The site on the mercuric resistance operon regulatory protein posed a problem of mixed chemistry. Its helices and loops set tyrosine rings and a leucine among many charged side chains, mostly arginines, so a binder had to cover nonpolar surface without stranding a charge away from water. The designs below tried swaps in a 63-residue minibinder, each on the best version so far, the working design. All structures and binding effects here were computed, and none was measured.

Target: MRIKEAAEKAGVGVETLRYYERRGLLDAPPRTGAGYRSYDAEAVRVVRFIKGAQELGFTLKEVAELLALREGGTCSEARAAAELKLEDVGRKIERLRAIRAALEELVSTCTGTGSTRSCPILEAMEGQE

Starting binder: SRAEEIAARIALENLIGSFDKAFTLLAKEFVDEEDADDDDYEYSEDMIKAAEAFEKVFDENHV

The predicted pose of the binder on its target:
Amino acid sequence: MRIKEAAEKAGVGVETLRYYERRGLLDAPPRTGAGYRSYDAEAVRVVRFIKGAQELGFTLKEVAELLALREGGTCSEARAAAELKLEDVGRKIERLRAIRAALEELVSTCTGTGSTRSCPILEAMEGQE
Amino acid sequence: SRAEEIAARIALENLIGSFDKAFTLLAKEFVDEEDADDDDYEYSEDMIKAAEAFEKVFDENHV
């Protein structure tokens, strides 16, 4: 299939598929006798894999490592990569919880009245902490 | 460069969205619609710089 159909089947834009190919995450497809790039069903599965991994928060650099495991690794190695990502996600959740707590405190100390020149919320953003 | 500045802006403005959706917006800045359908299209130097900067910013800041 040509690039536009492959991108549609994988659920990505054409330029995203080109970028994955440029990044070496997808093998350059063979050309037909007519000169077109010919993507097969495996190419679509690889692009779906890359997209899915990115949706879980893996960087493209990490996705390259996951693709190597998909071709010749073990389930134990893939689990280890997922466990590291879980730790990363856990740290992000803790940071977001801390931000929420700080904002809740700022909101609780402000009456919502007065001018912005004396607003405690805006003064806190100028940052003495 | 100017291409890298544009890429960083688009990445930061679209961190909540998917990589693909944000990258598609980036490509509209550097790739004409006529070239998008061309099997022989190759990225310009500016598009290459922009794409690499975009990936870096998006991957460093995505949630």

At the start, the binder's second helix laid F19, D20, F23 and A27 against the target, mainly along the stretch from V12 to Y19. An acidic binder loop ran past target R18, and the third helix reached target Y19, R22, R23 and L60.

## Design 1

F19I/D35N/A51G/E52M was predicted to destabilize the complex severely. No reliable pose emerged, so only the old contacts can be read. Binder F19 had packed against target Y19, Q54 and L60, and binder A51 against Y19, while D35 and E52 only grazed the target. Losing a ring and a methyl beside the same tyrosine may have hollowed the interface, though no swap was isolated.

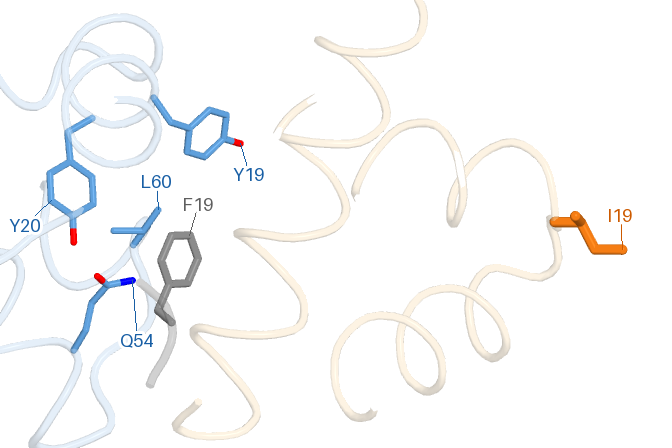
F19I laid onto the earlier pose near target Y19, Q54 and L60, with the old side chain gray, the new one orange and target residues blue. Only one of the repeated predictions is pictured each time, with dashes for its possible hydrogen bonds; the text goes by what most predictions agree on, which may be fewer bonds.

## Design 2

Consider F23I/A27F/Y41L/E55Q, which greatly worsened predicted binding. The binder could not be placed with confidence. Its F23 had covered target E15, T16 and Y19, its A27 had touched E15, and its Y41 had rested on R18. Binder E55 had hydrogen-bonded to target Y19 and formed a salt bridge with R23, which neutral glutamine cannot do. Any of these changes could have contributed.

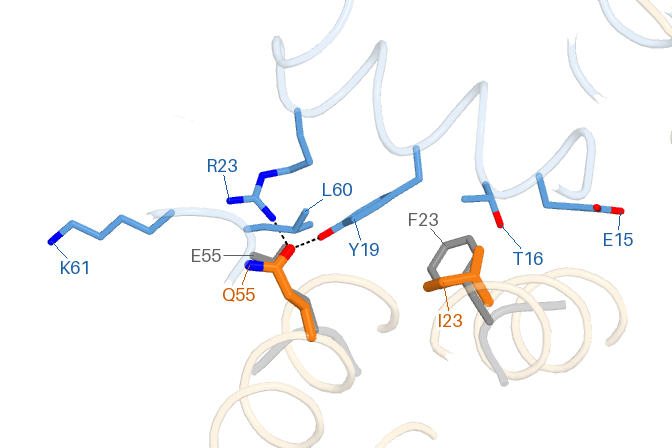
E55Q and F23I with target E15, T16, Y19 and R23.

## Design 3

It would seem that T24I/D37R/D38E/E55D left computed affinity far lower. Again there was no trustworthy pose. Binder T24 and D37 had been marginal, and D38 had bonded to target R18 through its backbone. Shortening binder E55 may have strained its reach to target Y19 and R23, and the new arginine may have been repelled by target K4 and R18.

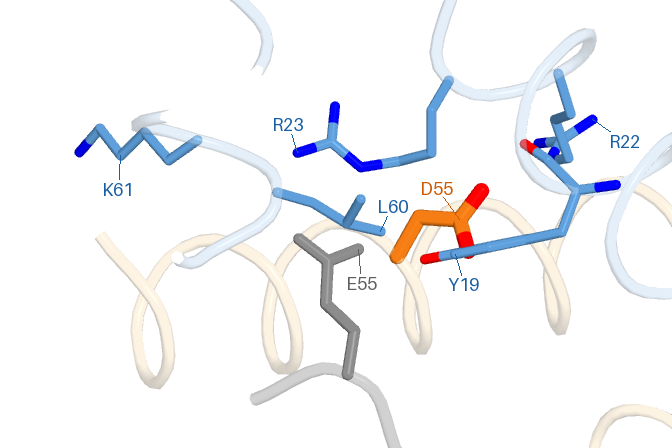
E55D laid onto the earlier pose, near target Y19, R22 and R23.

## Design 4

With T24N in place, the binder was predicted to bind about as before. Threonine had only brushed the target from the second helix, whereas asparagine packed on target G13 and hydrogen-bonded to T16 and the E15 backbone. Binder Y43 meanwhile lost its bond to the target Y19 backbone. The new bonds perhaps only repaid the cost of displacing water, and the swap was not kept.

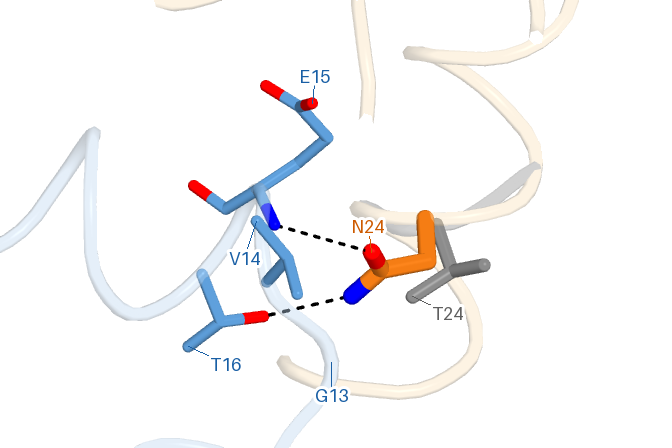
T24N beside target G13, E15 and T16.

## Design 5

The Y43R form was predicted to grip the target far less tightly. No dependable pose was found. From the binder's loop, Y43 had packed on target R18, Y19 and R22 and hydrogen-bonded to E15 and the nearby backbone. In this sequence, trading that ring for a positive charge among arginines may have cost too much. The starting binder remained the working design.

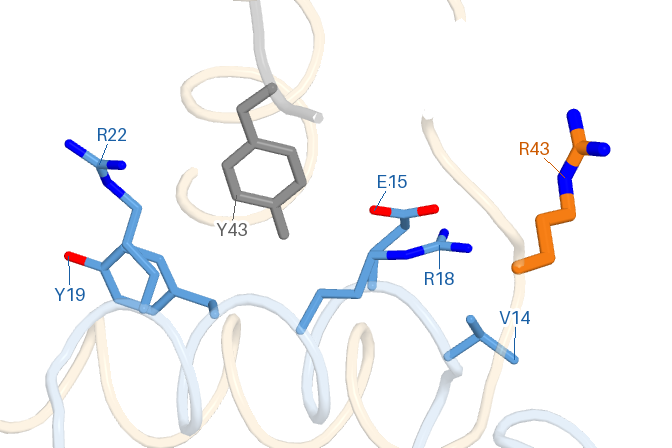
Y43R laid onto the earlier pose, among target E15, R18, Y19 and R22.

## Design 6

K21E seemed to enhance predicted affinity. Neither lysine nor glutamate at this second-helix position touched the target steadily, so contacts do not explain the gain. A more negative binder might suit an arginine-rich site, or the helix might have been steadier. This became the working design.

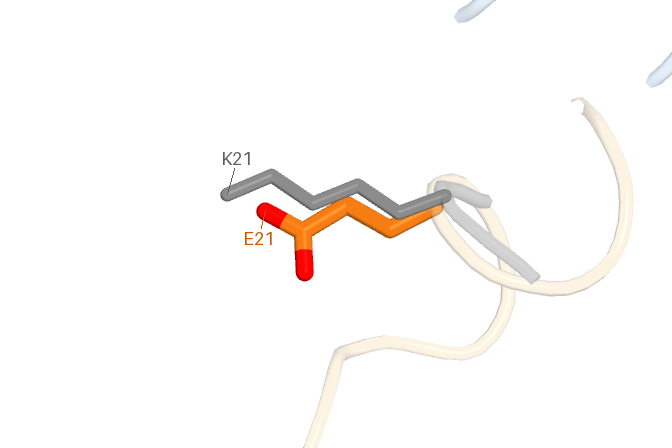
K21E, with no target residue close enough to draw.

## Design 7

F23M strongly destabilized the modelled complex. Binder F23 had spanned target E15, T16 and Y19, but methionine reached only Y19. Binder F19 picked up target T16 and Y20, while binder D20, V31 and Y43 each lost some packing. A flexible chain apparently could not replace the broad, flat ring.

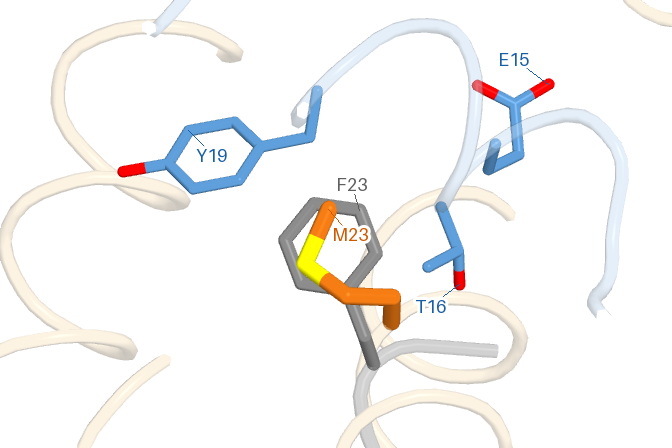
F23M with target E15, T16 and Y19.

## Design 8

Next came D59E, which tended to leave predicted binding alone. In the binder's third helix, either acid packed on target T59 and hydrogen-bonded to the L60 backbone, so the extra methylene seemed tolerable. Binder F19 slipped off target L60, and binder E55 lost its packing on R23, without evident cost. The aspartate stayed.

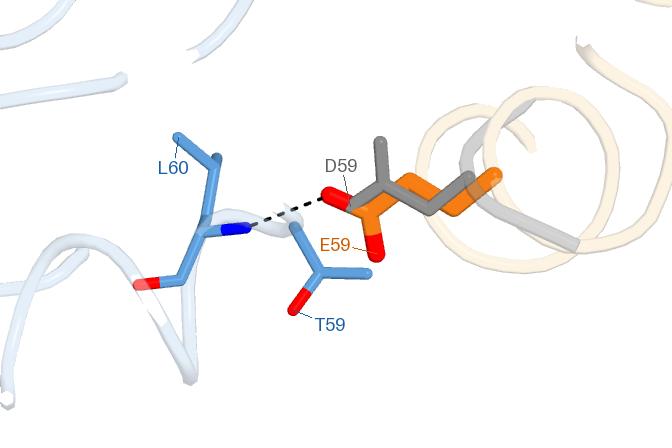
D59E beside target T59 and L60.

## Design 9

F23L appeared to leave computed affinity much lower. Leucine kept target T16 and Y19 but missed E15. As with methionine, binder V31 came off target E15 and binder Y43 off R22, and a new salt bridge from binder E42 to target R37 did not compensate. Hydrophobicity alone was evidently not enough here, and the ring's shape and reach probably mattered.

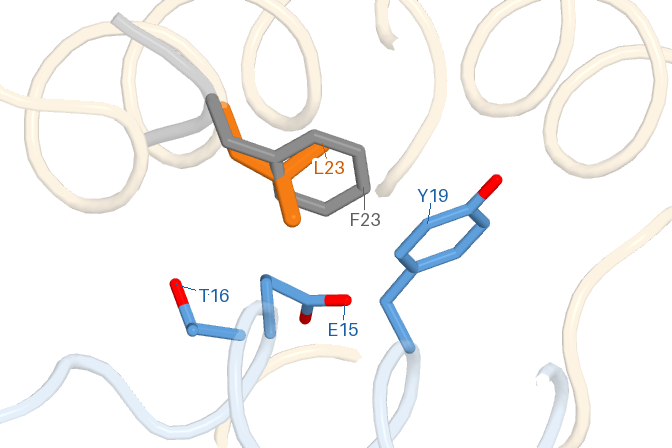
F23L with target E15, T16 and Y19.

## Design 10

Once V31I/E34D/Y41R/D59N was introduced, the binder was expected to bind more loosely. In the binder's loop, I31 still touched target E15 and position 34 stayed out of contact. Binder R41 bridged to target E15 but brought its charge close to R18, where tyrosine had simply packed. Binder N59 kept target T59 but lost the bond to the L60 backbone. The repulsion and the lost bond were both plausible costs.

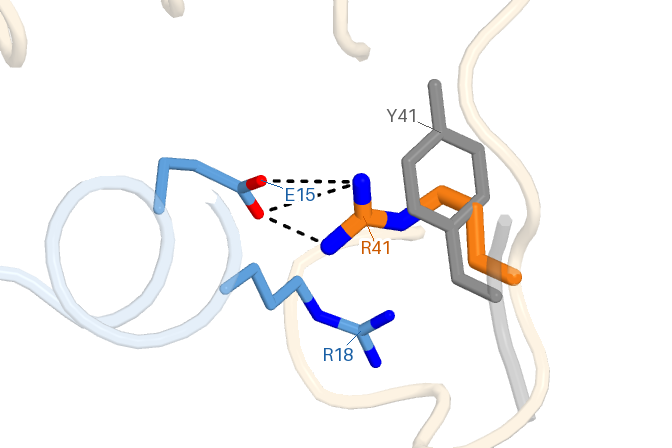
Y41R with target E15 and R18.

## Design 11

The F19W/F23L/Y41E/D59A form had a far weaker predicted grip. It gave no credible pose. F23L had already been very costly alone and could have sufficed. That left open whether tryptophan fitted against target Y19, Q54 and L60, whether glutamate suited target R18, and what losing binder D59's hydrogen bond cost.

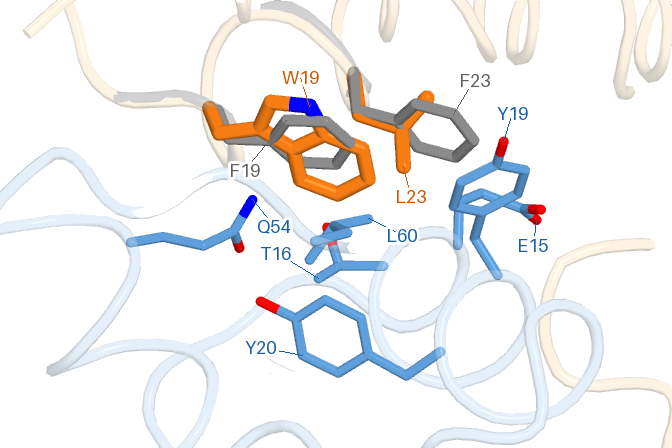
F19W and F23L near target E15, Y19, Q54 and L60.

## Design 12

A36M seemed to leave predicted affinity intact. This binder loop residue kept its backbone hydrogen bond to target R18, and the longer side chain added packing on target E15. Contact with so polar a neighbor may have been worth little, and the swap was not retained.

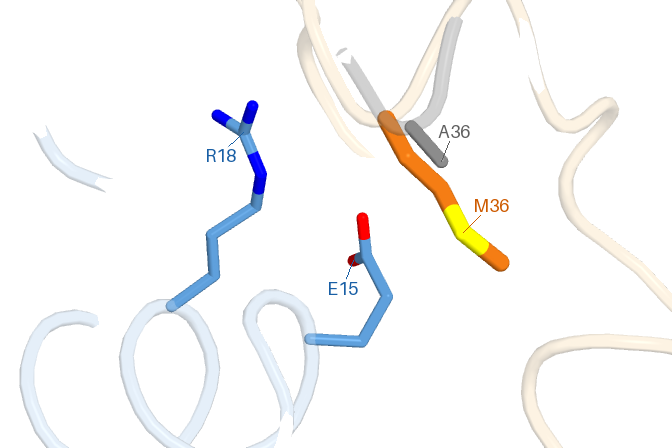
A36M with target E15 and R18.

## Design 13

D35E left the modelled complex essentially unchanged. Both acids barely reached target R18 from the binder's loop, so the same charge on a longer stalk presumably changed little. The working design still carried only K21E.

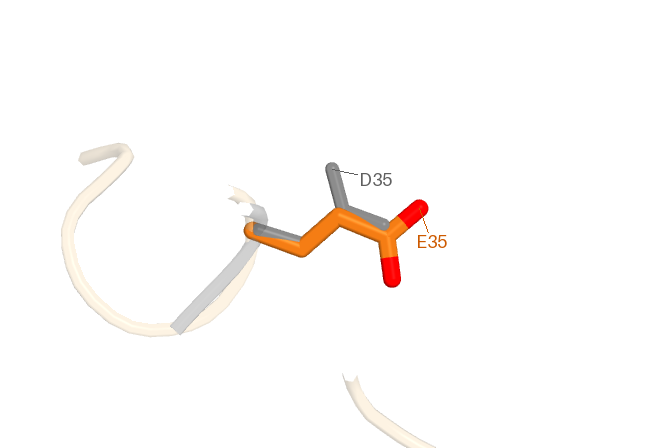
D35E, with no target residue close enough to draw.

## Design 14

Consider F19L/F23N/Y41K/A51D, which sharply worsened predicted binding. No convincing pose remained. Binder F19, F23 and A51 had all packed on target Y19, and the swaps removed both rings and put an acid in place of the methyl. Lysine also replaced the binder tyrosine beside target R18. Stripping the nonpolar cover from Y19 was a likely cause, though not a separable one.

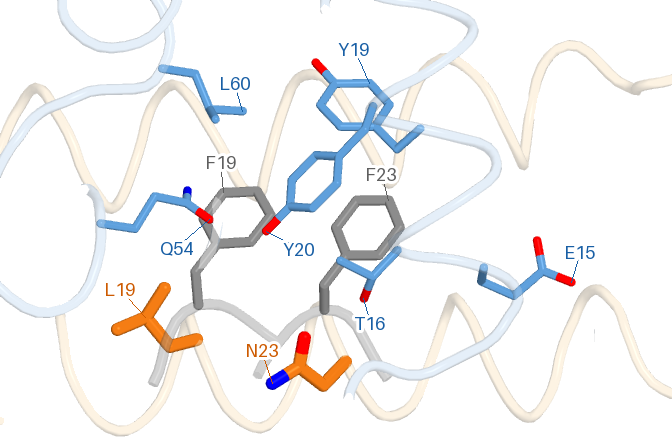
F19L and F23N laid onto the earlier pose, near target E15, T16, Y19 and L60.

## Design 15

It would seem that A51K left computed affinity lower. The third-helix lysine still packed on target Y19 and gained a salt bridge with E15. However, binder Y43 shifted onto E15, losing its bond to that residue's backbone and its packing on target R22, and binder Y41 left target R18. The long side chain probably disturbed the loop more than its salt bridge was worth.

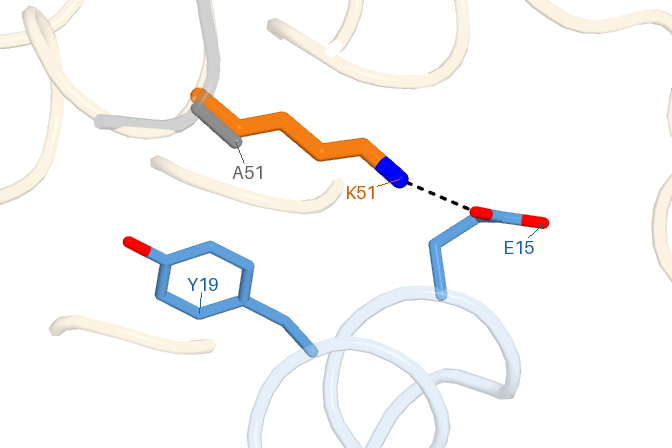
A51K with target E15 and Y19.

## Design 16

With I16H/G17L/A36M/Y43R in place, the binder was predicted to bind more tightly. Binder positions 16 and 17, in the loop before the second helix, made no steady target contact before or after. Binder M36 packed on target E15 but lost its backbone bond to R18. Binder R43 gave up the tyrosine's bonds to the target backbone and its contact with R22. It packed on target E15 and R18 and formed a salt bridge with E15, despite the like charge of R18. Binder D37 gained a salt bridge with target K4, while binder V31 and Y41 lost packing.

Alone, Y43R had been very costly in the starting binder, and A36M had been neutral in the working design. Their new context, which included K21E, may have let the loop settle differently, but no single swap can be credited. All four were carried into the working design.

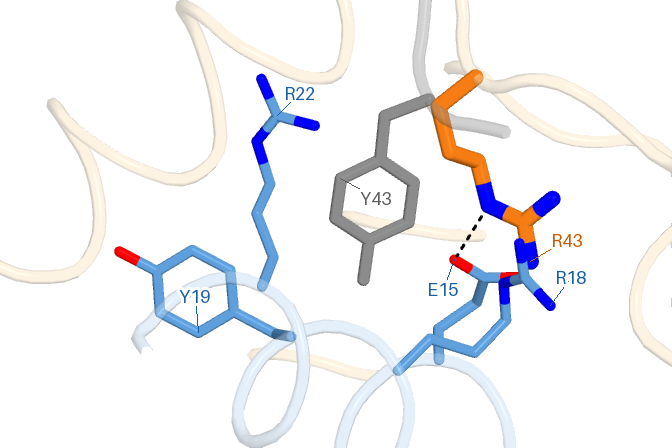
Y43R among target E15, R18, Y19 and R22.

## Design 17

The D20T/M36K/A51R/D59I form was expected to grip far less tightly. Its pose could not be established. Binder D20 had hydrogen-bonded to target T16 and the G13 backbone, and binder D59 to the L60 backbone. Both acids were removed, while positive charges replaced the binder residues packing on target E15 and Y19. Lost bonds, crowding or repulsion from the basic site could each have played a part.

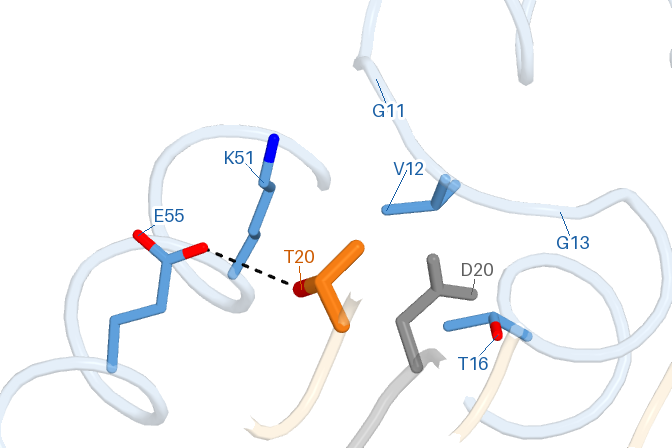
D20T near target V12, G13 and T16.

## Design 18

Y41I/E52M/E55D/H62F seemed to diminish predicted affinity. Binder D55 kept the hydrogen bond to target Y19 and the salt bridge with R23 but no longer packed on R23 or L60, and binder D59 lost its bond to the L60 backbone. Binder I41 gained a backbone bond to target R18, binder F62 touched target G57, and binder M52 stayed marginal. The shorter acid may have loosened the third helix, although it was never tested alone.

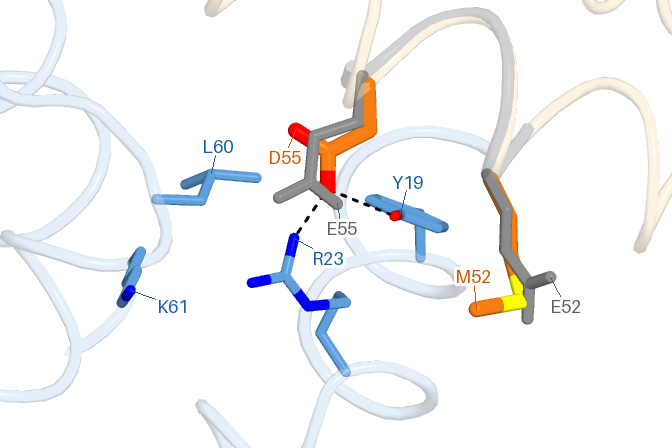
E55D and E52M near target Y19, R23 and L60.

## Design 19

T24N, tried on the updated working design, left the modelled complex about as stable as it had been. The binder's asparagine again hydrogen-bonded to target T16, which threonine had barely reached. As before, an added polar contact at the edge brought no clear gain, and the swap was not kept.

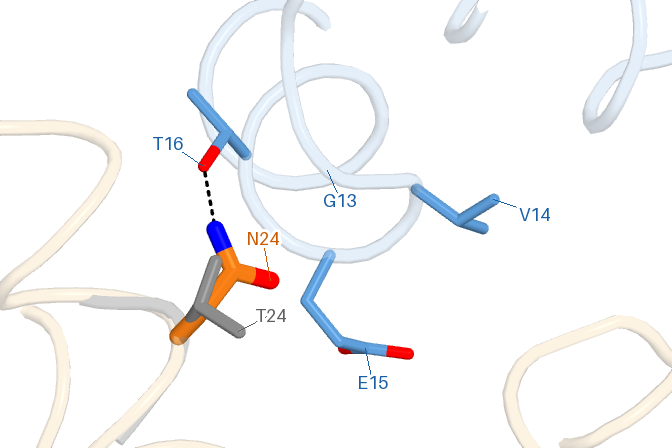
T24N beside target G13, E15 and T16.

## What the target wanted

The best overall was design 16, carrying I16H/G17L/K21E/A36M/Y43R. It had a confidently modelled interface and was predicted to bind far better than the start.

Final binder: SRAEEIAARIALENLHLSFDEAFTLLAKEFVDEEDMDDDDYERSEDMIKAAEAFEKVFDENHV

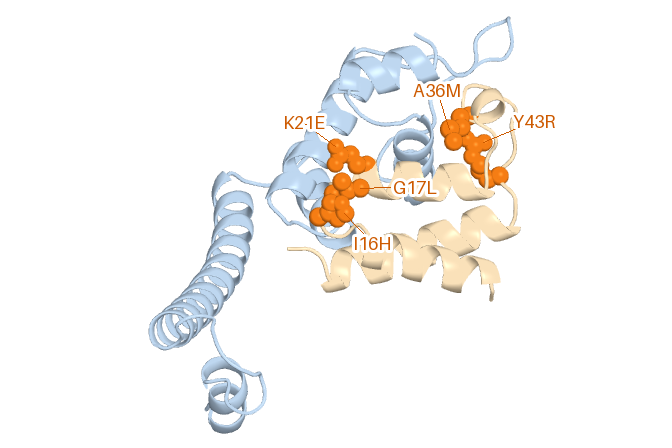
The final complex, with the target pale blue, the binder pale orange and side chains that differ from the start as orange spheres.

The predictions favored a nonpolar core around target Y19, made of binder F19, F23 and a small A51. The evidence was firmest for phenylalanine at 23, where neither methionine nor leucine would do, and lysine at 51 was also costly alone. Around that core, the best design kept acids at binder D20 for target G13 and T16, at E55 for Y19 and R23, and at D59 for the L60 backbone. Glutamate served equally at 59, while F19, D20 and E55 were only ever changed in groups.

The predictions also favored glutamate at binder 21, away from the interface, and a loop presenting D37 and D40 to target K4 and R31, with M36 and R43 on target E15. That arginine was favored only in company with the other swaps. They argued against shrinking the core rings, crowding position 51, or counting on a new hydrogen bond or salt bridge to improve binding by itself.